Side-chain substitutions in a nanobody against a polymerase beta nucleotidyltransferase domain

The chemical problem at this site was to cover nonpolar side chains while accommodating the charged and amide groups beside them, which are costly to remove from water without a partner. The site spanned helices and loops of the target, a polymerase beta nucleotidyltransferase domain-containing protein from Gammaproteobacteria. All structures and binding outcomes were computed predictions, not experimental measurements.

Target sequence: MDCGLNERVIRQIQQVMAENPEIGKAILYGSRAKGNYRNGSDIDLTLIADNEASLILDSIYQLDEQLDALFLPYSFDLSILSEIDNSNLVQHIQRVGVVFYQKISKNSVEIS

Starting nanobody (VHH) sequence: EVQLVESGGGLVQAGGSLRLSCVASGIDLLSQIMAWYRQPPGNERDWVATIVDDSTIYADSVKGRFTVSRDNAKNTLYLQMNSLEPEDTATYYCWDLDLRIWGQGTLVTVSS

Modelled complex:
């Protein structure tokens, strides 16, 4: 993914998300998803709950605290996709969004 | 075996400068997310600075006075500390975020 982030940075963020079982998927959007980012650009991520889980505001606060504790030289803008009221933003995410993190199902078997 | 060894600490007068080194063995520092932390006497270990690729970020308390750099040929991380203040007195540690390992630390004492 060409979002202006080092592979190790991406893995560190993904590892933090994996520590939160309620997160099923994270979608990167904004300038980093479009490829027109600058050095100071935020990392814009919107979250989708795992199938049988729920995401609440505390889920976002906990994730933000965990990401801040990495002390990486980036700022995060976190949201829950189902909670976004702005239809233009939802359409932007649908148009340019890229899967940043996808939870691996424990029962994912490709052979039938 | 991966090791991080700090050196360069010592006694220095307020307003002075020191350069700390962190020499890595068993791993290439260039490929890692590296940080400096410090532990003042009787206190918790505090984050000082992080470097990933060419990007750096500093704690507010050291911005403009401390600079992180690397020497790839020597596999060494540096912390240049200028305009030192008594509150900079601490044991300084380098940290590899990817491996979650610390060096042994080097003591910096700043006298008035």
């Amino acid at each position: 993914m060409d979002c202006g982030l080092n592979e190790r940075v991406i893995r560190q963020i993904q590892q933090v998300m994996a520590e939160n079982p309620e997160i099923g998927k994270a979608i990167l959007y904004g300038s980093r998803a479009k490829g027109n980012y600058r050095n100071g650009s935020d990392i814009d991520l919107t979250l989708i709950a795992d199938n049988e889980a729920s995401l609440i505001l505390d889920s976002i606060y906990q994730l933000d605290e965990q990401l801040d504790a990495l002390f990486l030289p980036y700022s995060f803008d976190l949201s829950i996709l189902s909670e976004i009221d702005n239809s233009n933003l939802v359409q932007h995410i649908q148009r340019v969004g890229v899967v940043f993190y996808q939870k691996i199902s424990k029962n994912s078997v490709e052979i039938s | 075996e991966v090791q991080l060894v700090e050196s360069g600490g010592g006694l220095v007068q307020a307003g002075g400068s020191l350069r700390l080194s962190c020499v890595a063995s068993g791993i290439d520092l260039l490929s890692q997310i590296m940080a400096w932390y410090r532990q003042p006497p009787g206190n918790e270990r505090d984050w000082v600075a992080t470097i990933v690729d060419d990007s750096t970020i500093y704690a507010d308390s050291v911005k403009g006075r401390f600079t992180v750099s690397r020497d790839n040929a020597k596999n060494t991380l540096y912390l240049q500390m200028n305009s030192l203040e008594p509150e900079d007195t601490a044991t300084y540690y380098c940290w590899d975020l990817d491996l979650r390992i610390w060096g042994q630390g080097t003591l910096v004492t700043v006298s008035s």

Numbering is sequential along each chain and follows no antibody scheme. Target residues are identified as such, and all others belong to the binder.

(1) With D98S, predicted binding weakened sharply from that of the starting design. D98, in CDR3, had rested against target R8 and formed a salt bridge with it. The candidate could not be placed reliably, plausibly because serine lacks the charge to pair with arginine.

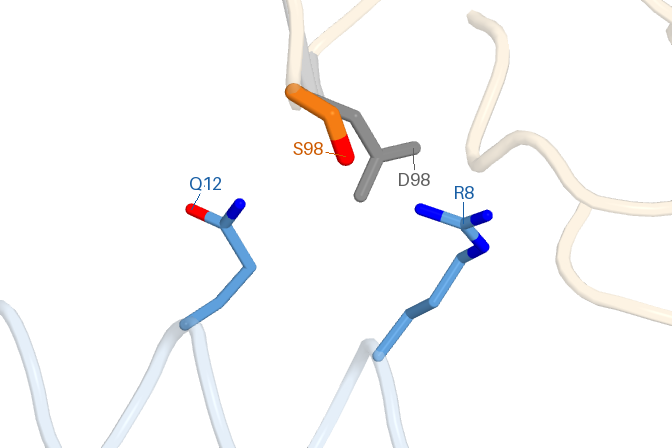
D98S overlaid on the earlier pose, with the old side chain gray, the new one orange, and target R8 and Q12 blue. The close-ups each come from a single predicted structure, whose polar contacts are dashed; the text goes by what most predictions agree on, which may be fewer bonds.

(2) The D98N candidate's predicted binding fell far short of the starting design's. No dependable binding mode emerged. Asparagine keeps roughly the shape of aspartate but is neutral, which suggested that charge was what mattered opposite target R8.

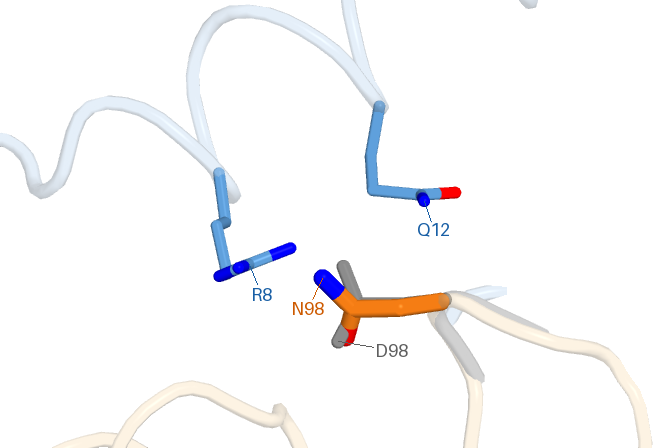
D98N overlaid on the earlier pose, beside target R8 and Q12.

(3) Following L97F, the modelled complex showed severely impaired binding. L97, in CDR3, had lain against target Q12 and L70. The candidate's placement was uncertain, but a rigid aromatic ring may have fitted this helical surface poorly despite remaining hydrophobic.

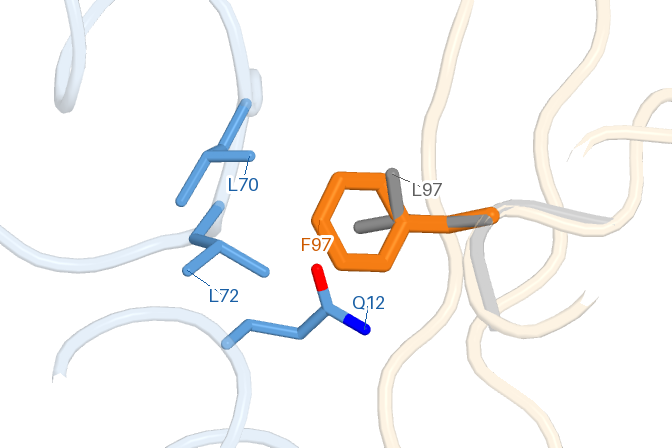
L97F superimposed on the earlier pose, with target Q12, L70 and L72.

(4) Once I33W was made, the binder was expected to grip far more loosely than the starting design. I33, in CDR1, had nestled against target R8, V9 and L72. No convincing complex was obtained, probably because the indole needed more room than these residues allowed.

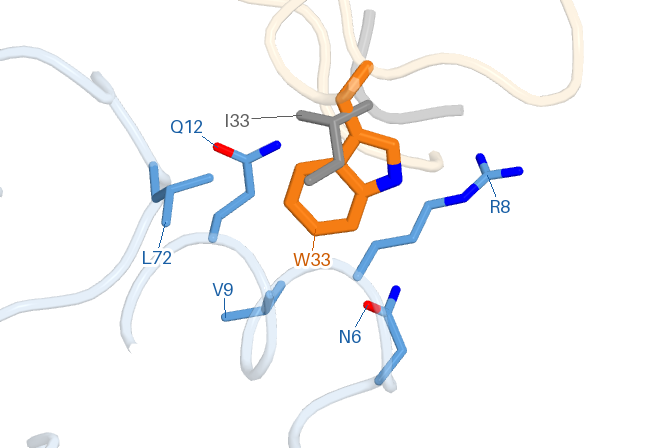
I33W with target N6, R8, V9, Q12 and L72.

(5) S31D/I57F/L97D was evaluated for its effect on binding, and the prediction was strongly unfavorable. Previously, S31 in CDR1 had made a backbone hydrogen bond to target R8, I57 in CDR2 had touched target P73, and L97 had covered target Q12 and L70. The new arrangement was unresolved. Burying a carboxylate beside target L70 could have been costly, but no substitution was tested separately.

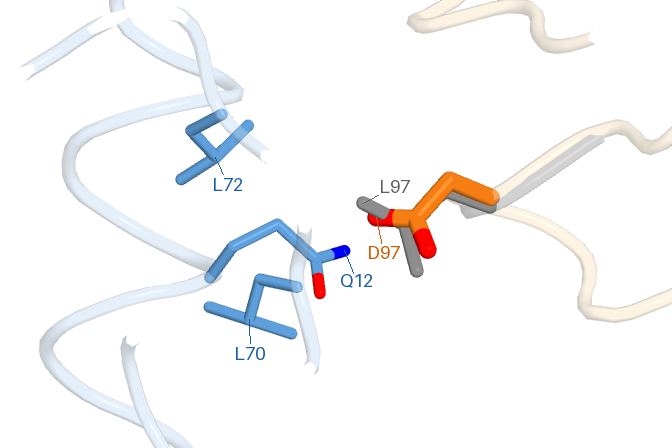
L97D overlaid on the earlier pose, near target Q12, L70 and L72.

(6) The L97N candidate was predicted to bind much less strongly than the starting design. It had no well-defined position on the target. Asparagine is close to leucine in size, so the loss pointed to a need for nonpolar contact with target L70.

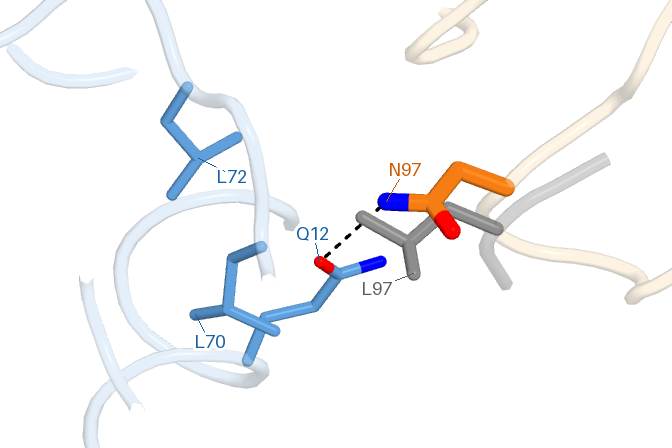
L97N with target Q12, L70 and L72.

(7) With S31Y/D53K/L97N, computed binding weakened greatly. D53, in CDR2, had contacted and hydrogen-bonded to target N6, whereas a lysine side chain cannot accept a hydrogen bond. The fate of the backbone bond from position 31 to target R8 was unknown, as no trustworthy complex emerged. L97N had been damaging alone and might have sufficed here.

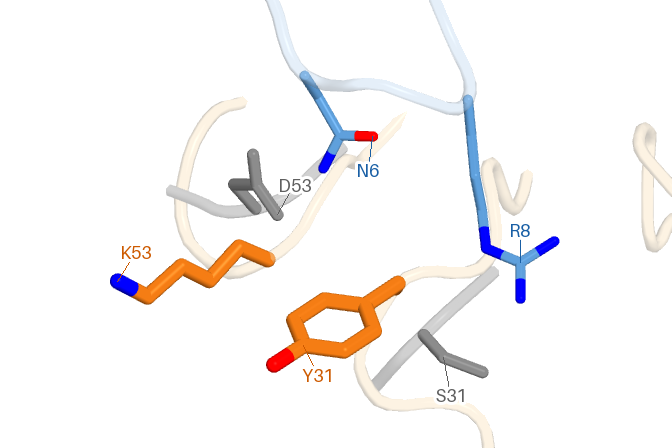
S31Y and D53K superimposed on the earlier pose, with target N6 and R8.

(8) The I33F candidate substantially underperformed the starting design in predicted binding. Its orientation was uncertain. As with tryptophan, an aromatic ring seemed unable to occupy isoleucine's place among target R8, V9 and L72.

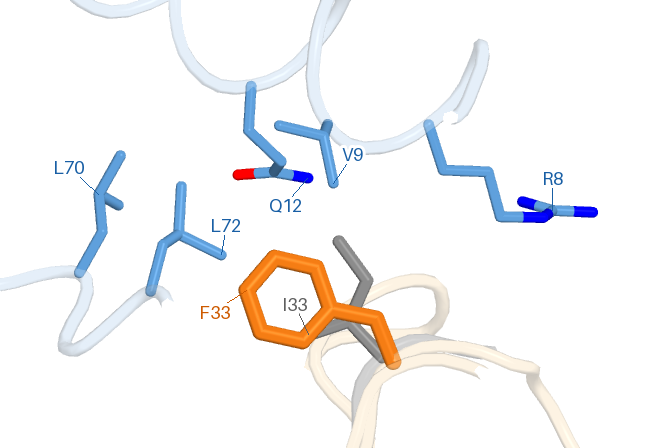
I33F overlaid on the earlier pose, among target R8, V9, Q12, L70 and L72.

(9) Following S31A/T50K/T56G, the complex showed much poorer predicted binding. In CDR2, T50 had hydrogen-bonded to the backbone of target F71, and T56 had only grazed target P73. The candidate could not be positioned with confidence. Alanine could in principle retain the backbone bond to target R8, making the long, charged lysine a likelier cause, although glycine might also have loosened the loop.

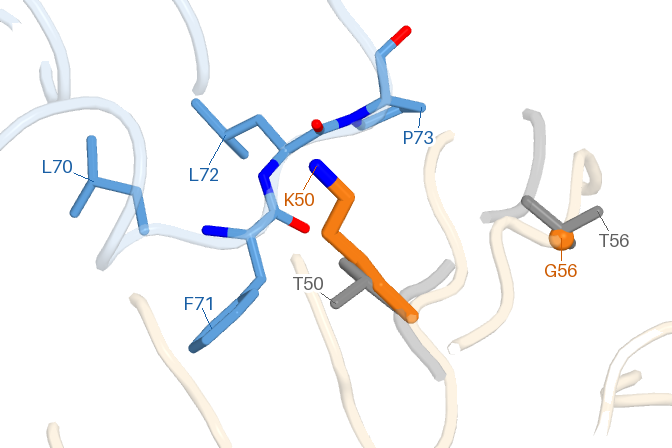
T50K and T56G overlaid on the earlier pose, with target L70, F71, L72 and P73.

(10) Once I33V was made, the binder was expected to grip more tightly than the starting design. Valine, one carbon smaller, only brushed target R8, V9 and L72, while V52 in CDR2 gained contact with target Y74. A small resettling of the binder may have outweighed the reduced packing. This candidate became the best design so far.

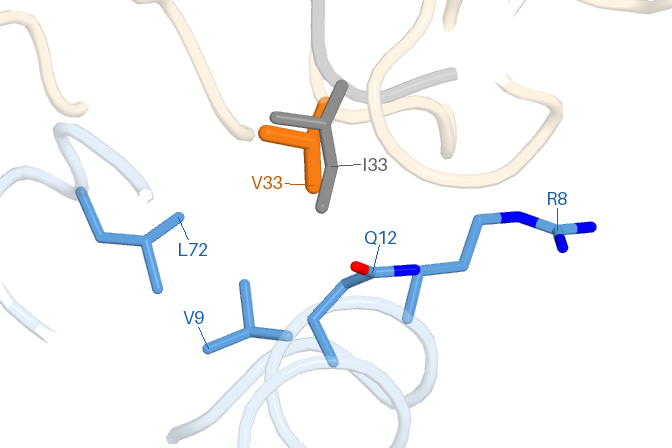
I33V with target R8, V9, Q12 and L72.

(11) V33I/S55N/I57T was evaluated against the valine-bearing design, and the predicted effect on binding was favorable. Isoleucine restored fuller contact with target R8, V9 and L72. Whereas S55 in CDR2 had simply leaned on target P73, N55 lay against target P73 and Y74 and hydrogen-bonded to target N39 and Y74. T57 kept the contact with target P73. The wider reach of N55 may have helped, but its contribution was not isolated. This candidate, equivalent to the start plus S55N/I57T, was carried forward.

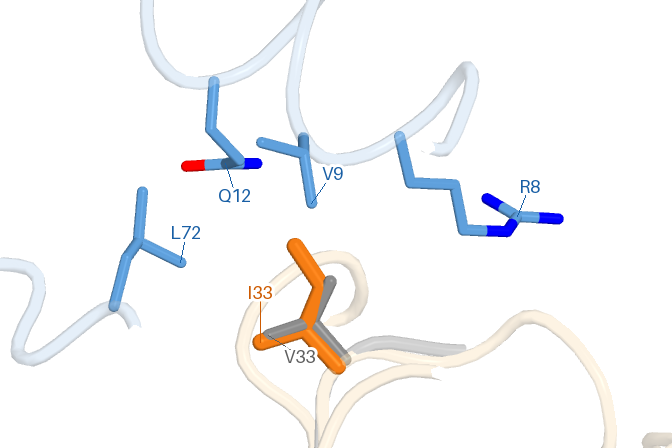
V33I with target R8, V9, Q12 and L72.

(12) The Q32G/I33Q/L97K candidate was predicted to bind far less strongly than the best design so far. Q32, in CDR1, had touched and hydrogen-bonded to target R8. Glycine removed that side chain, while polar and charged groups replaced the hydrocarbon facing target V9, L70 and L72. No reliable pose was found, and any of these changes could have contributed.

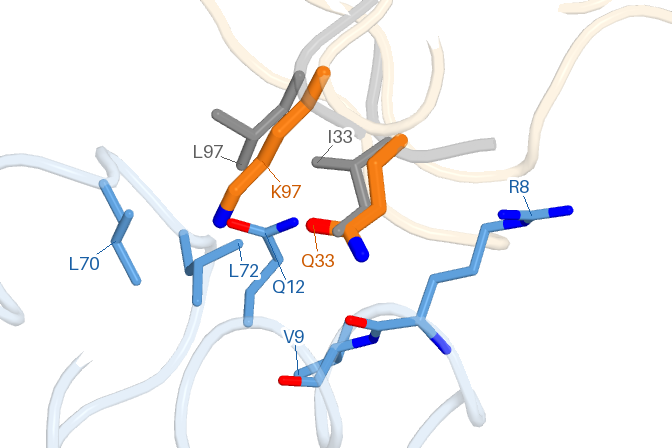
L97K and I33Q superimposed on the earlier pose, with target R8, V9, Q12, L70 and L72.

(13) With T50M, predicted binding weakened drastically. The model gave no clear placement. Methionine, like the earlier lysine, is longer than threonine and lacks its hydroxyl, suggesting that a short hydrogen-bonding partner suited the backbone of target F71.

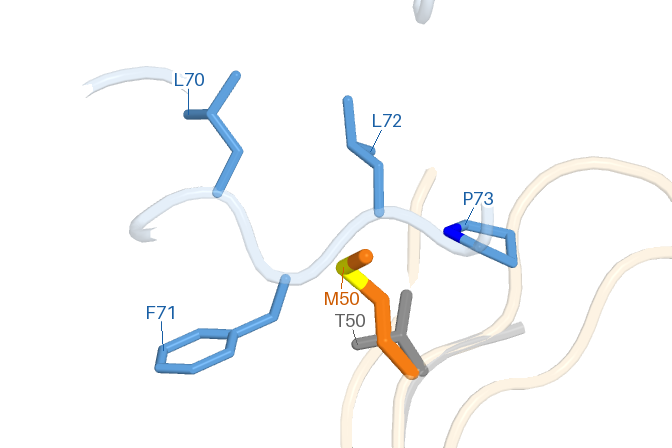
T50M overlaid on the earlier pose, beside target L70, F71, L72 and P73.

(14) The I33Y candidate's predicted binding lagged far behind that of the best design so far. No credible interface replaced the packing against target R8, V9 and L72. Tyrosine thus behaved like the other aromatics, consistent with limited space.

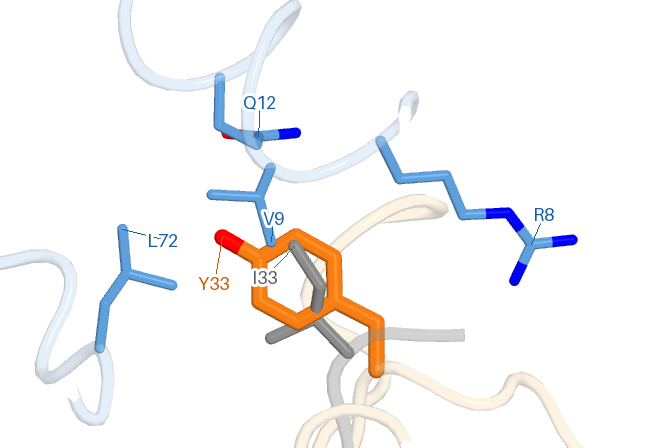
I33Y with target R8, V9, Q12 and L72.

(15) Following T57M, the modelled complex showed greatly impaired binding. T57 had rested on target P73, and the new contacts could not be established. Threonine and isoleucine, both accommodated here, branch at the beta carbon, so that shape may have suited the proline better than flexible methionine did.

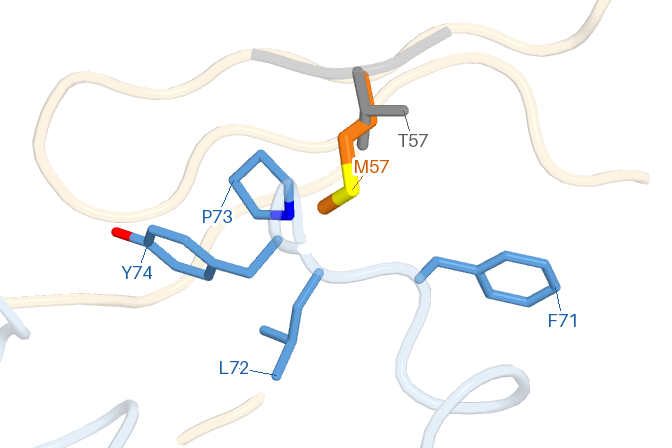
T57M superimposed on the earlier pose, with target F71, L72, P73 and Y74.

(16) Once N55L was made, the binder was expected to grip about as tightly as the best design so far. Leucine gave up the hydrogen bonds but lay against target N39, P73 and Y74. Packing by a similarly sized side chain apparently compensated for them. N55 was retained.

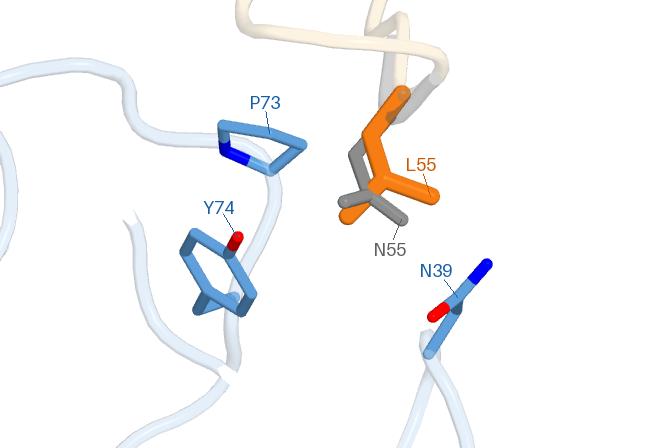
N55L with target N39, P73 and Y74.

(17) I33L was evaluated, and its computed effect on binding was strongly unfavorable. Leucine still met target R8 and V9 but lost target L72. V52 also lost contact with target N6 and V9, and the S31 backbone hydrogen bond moved from target N6 to target R8. Merely relocating a methyl branch appeared to disturb how both CDR1 and CDR2 sat.

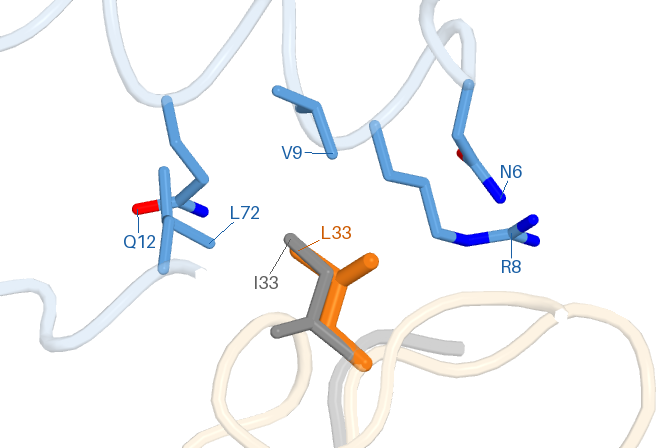
I33L with target N6, R8, V9, Q12 and L72.

(18) The I33V/T57L/L97F candidate was predicted to bind much less strongly than the best design so far. The replaced residues had covered a patch including target V9, L70 and P73, and the new geometry was indeterminate. Valine had helped in the starting background, so suspicion fell more on L97F, already harmful alone, and on the loss of beta branching at position 57.

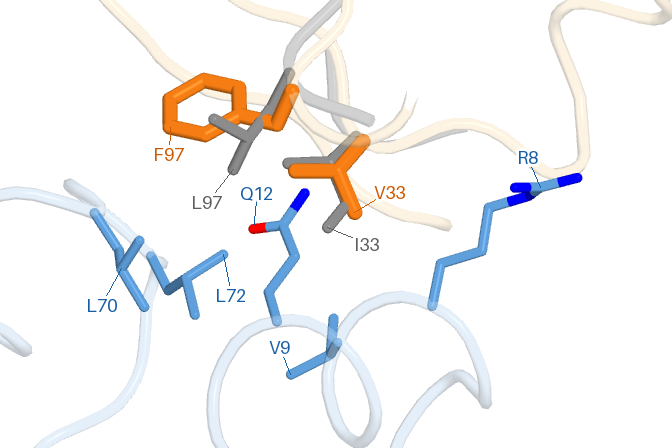
I33V and L97F with target R8, V9, Q12, L70 and L72.

(19) With Q32R, predicted binding improved. Arginine stayed against target R8, but glutamine's hydrogen bond gave way to a close approach of two positive charges. D98 also lost its packing against target R8, though not the salt bridge, and R100 in CDR3 lost its hydrogen bond to target Q12. Arginines can stack, but these contacts did not explain the gain. The substitution was kept.

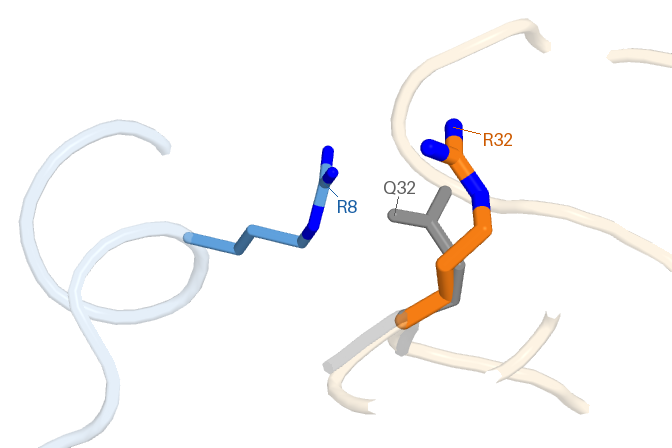
Q32R beside target R8.

The best design overall carried Q32R/S55N/I57T. Its predicted binding was far better than that of the starting design, and its interface was modelled with confidence.

Final sequence: EVQLVESGGGLVQAGGSLRLSCVASGIDLLSRIMAWYRQPPGNERDWVATIVDDNTTYADSVKGRFTVSRDNAKNTLYLQMNSLEPEDTATYYCWDLDLRIWGQGTLVTVSS

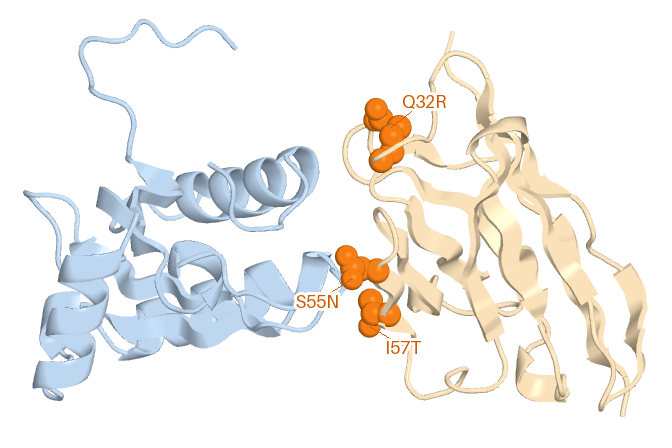
The whole final complex, with the target pale blue, the binder pale orange, and the side chains changed by Q32R/S55N/I57T as orange spheres.

The predictions favored closely fitted aliphatic side chains supported by specific polar partners. Position 33 called for beta-branched isoleucine or valine against target R8, V9 and L72, and position 97 for leucine against target Q12 and L70. Position 98 favored a negative charge: in the final model, aspartate formed salt bridges with target R8 and R11 and a hydrogen bond to target Q12. Arginine was preferred to glutamine at position 32, for unclear reasons.

Along the target's loops, the predictions favored threonine at position 50 for the backbone of target F71, asparagine or leucine at 55 for target N39, P73 and Y74, and a beta-branched residue at 57 for target P73. Framework W47 on target F71, V52 on target N6, V9 and P73, and S31 and D53 at target N6 completed the interface, although none was varied alone. The changes to avoid were aromatics or leucine at 33, phenylalanine or polar residues at 97, loss of charge at 98, and long side chains at 50 or 57.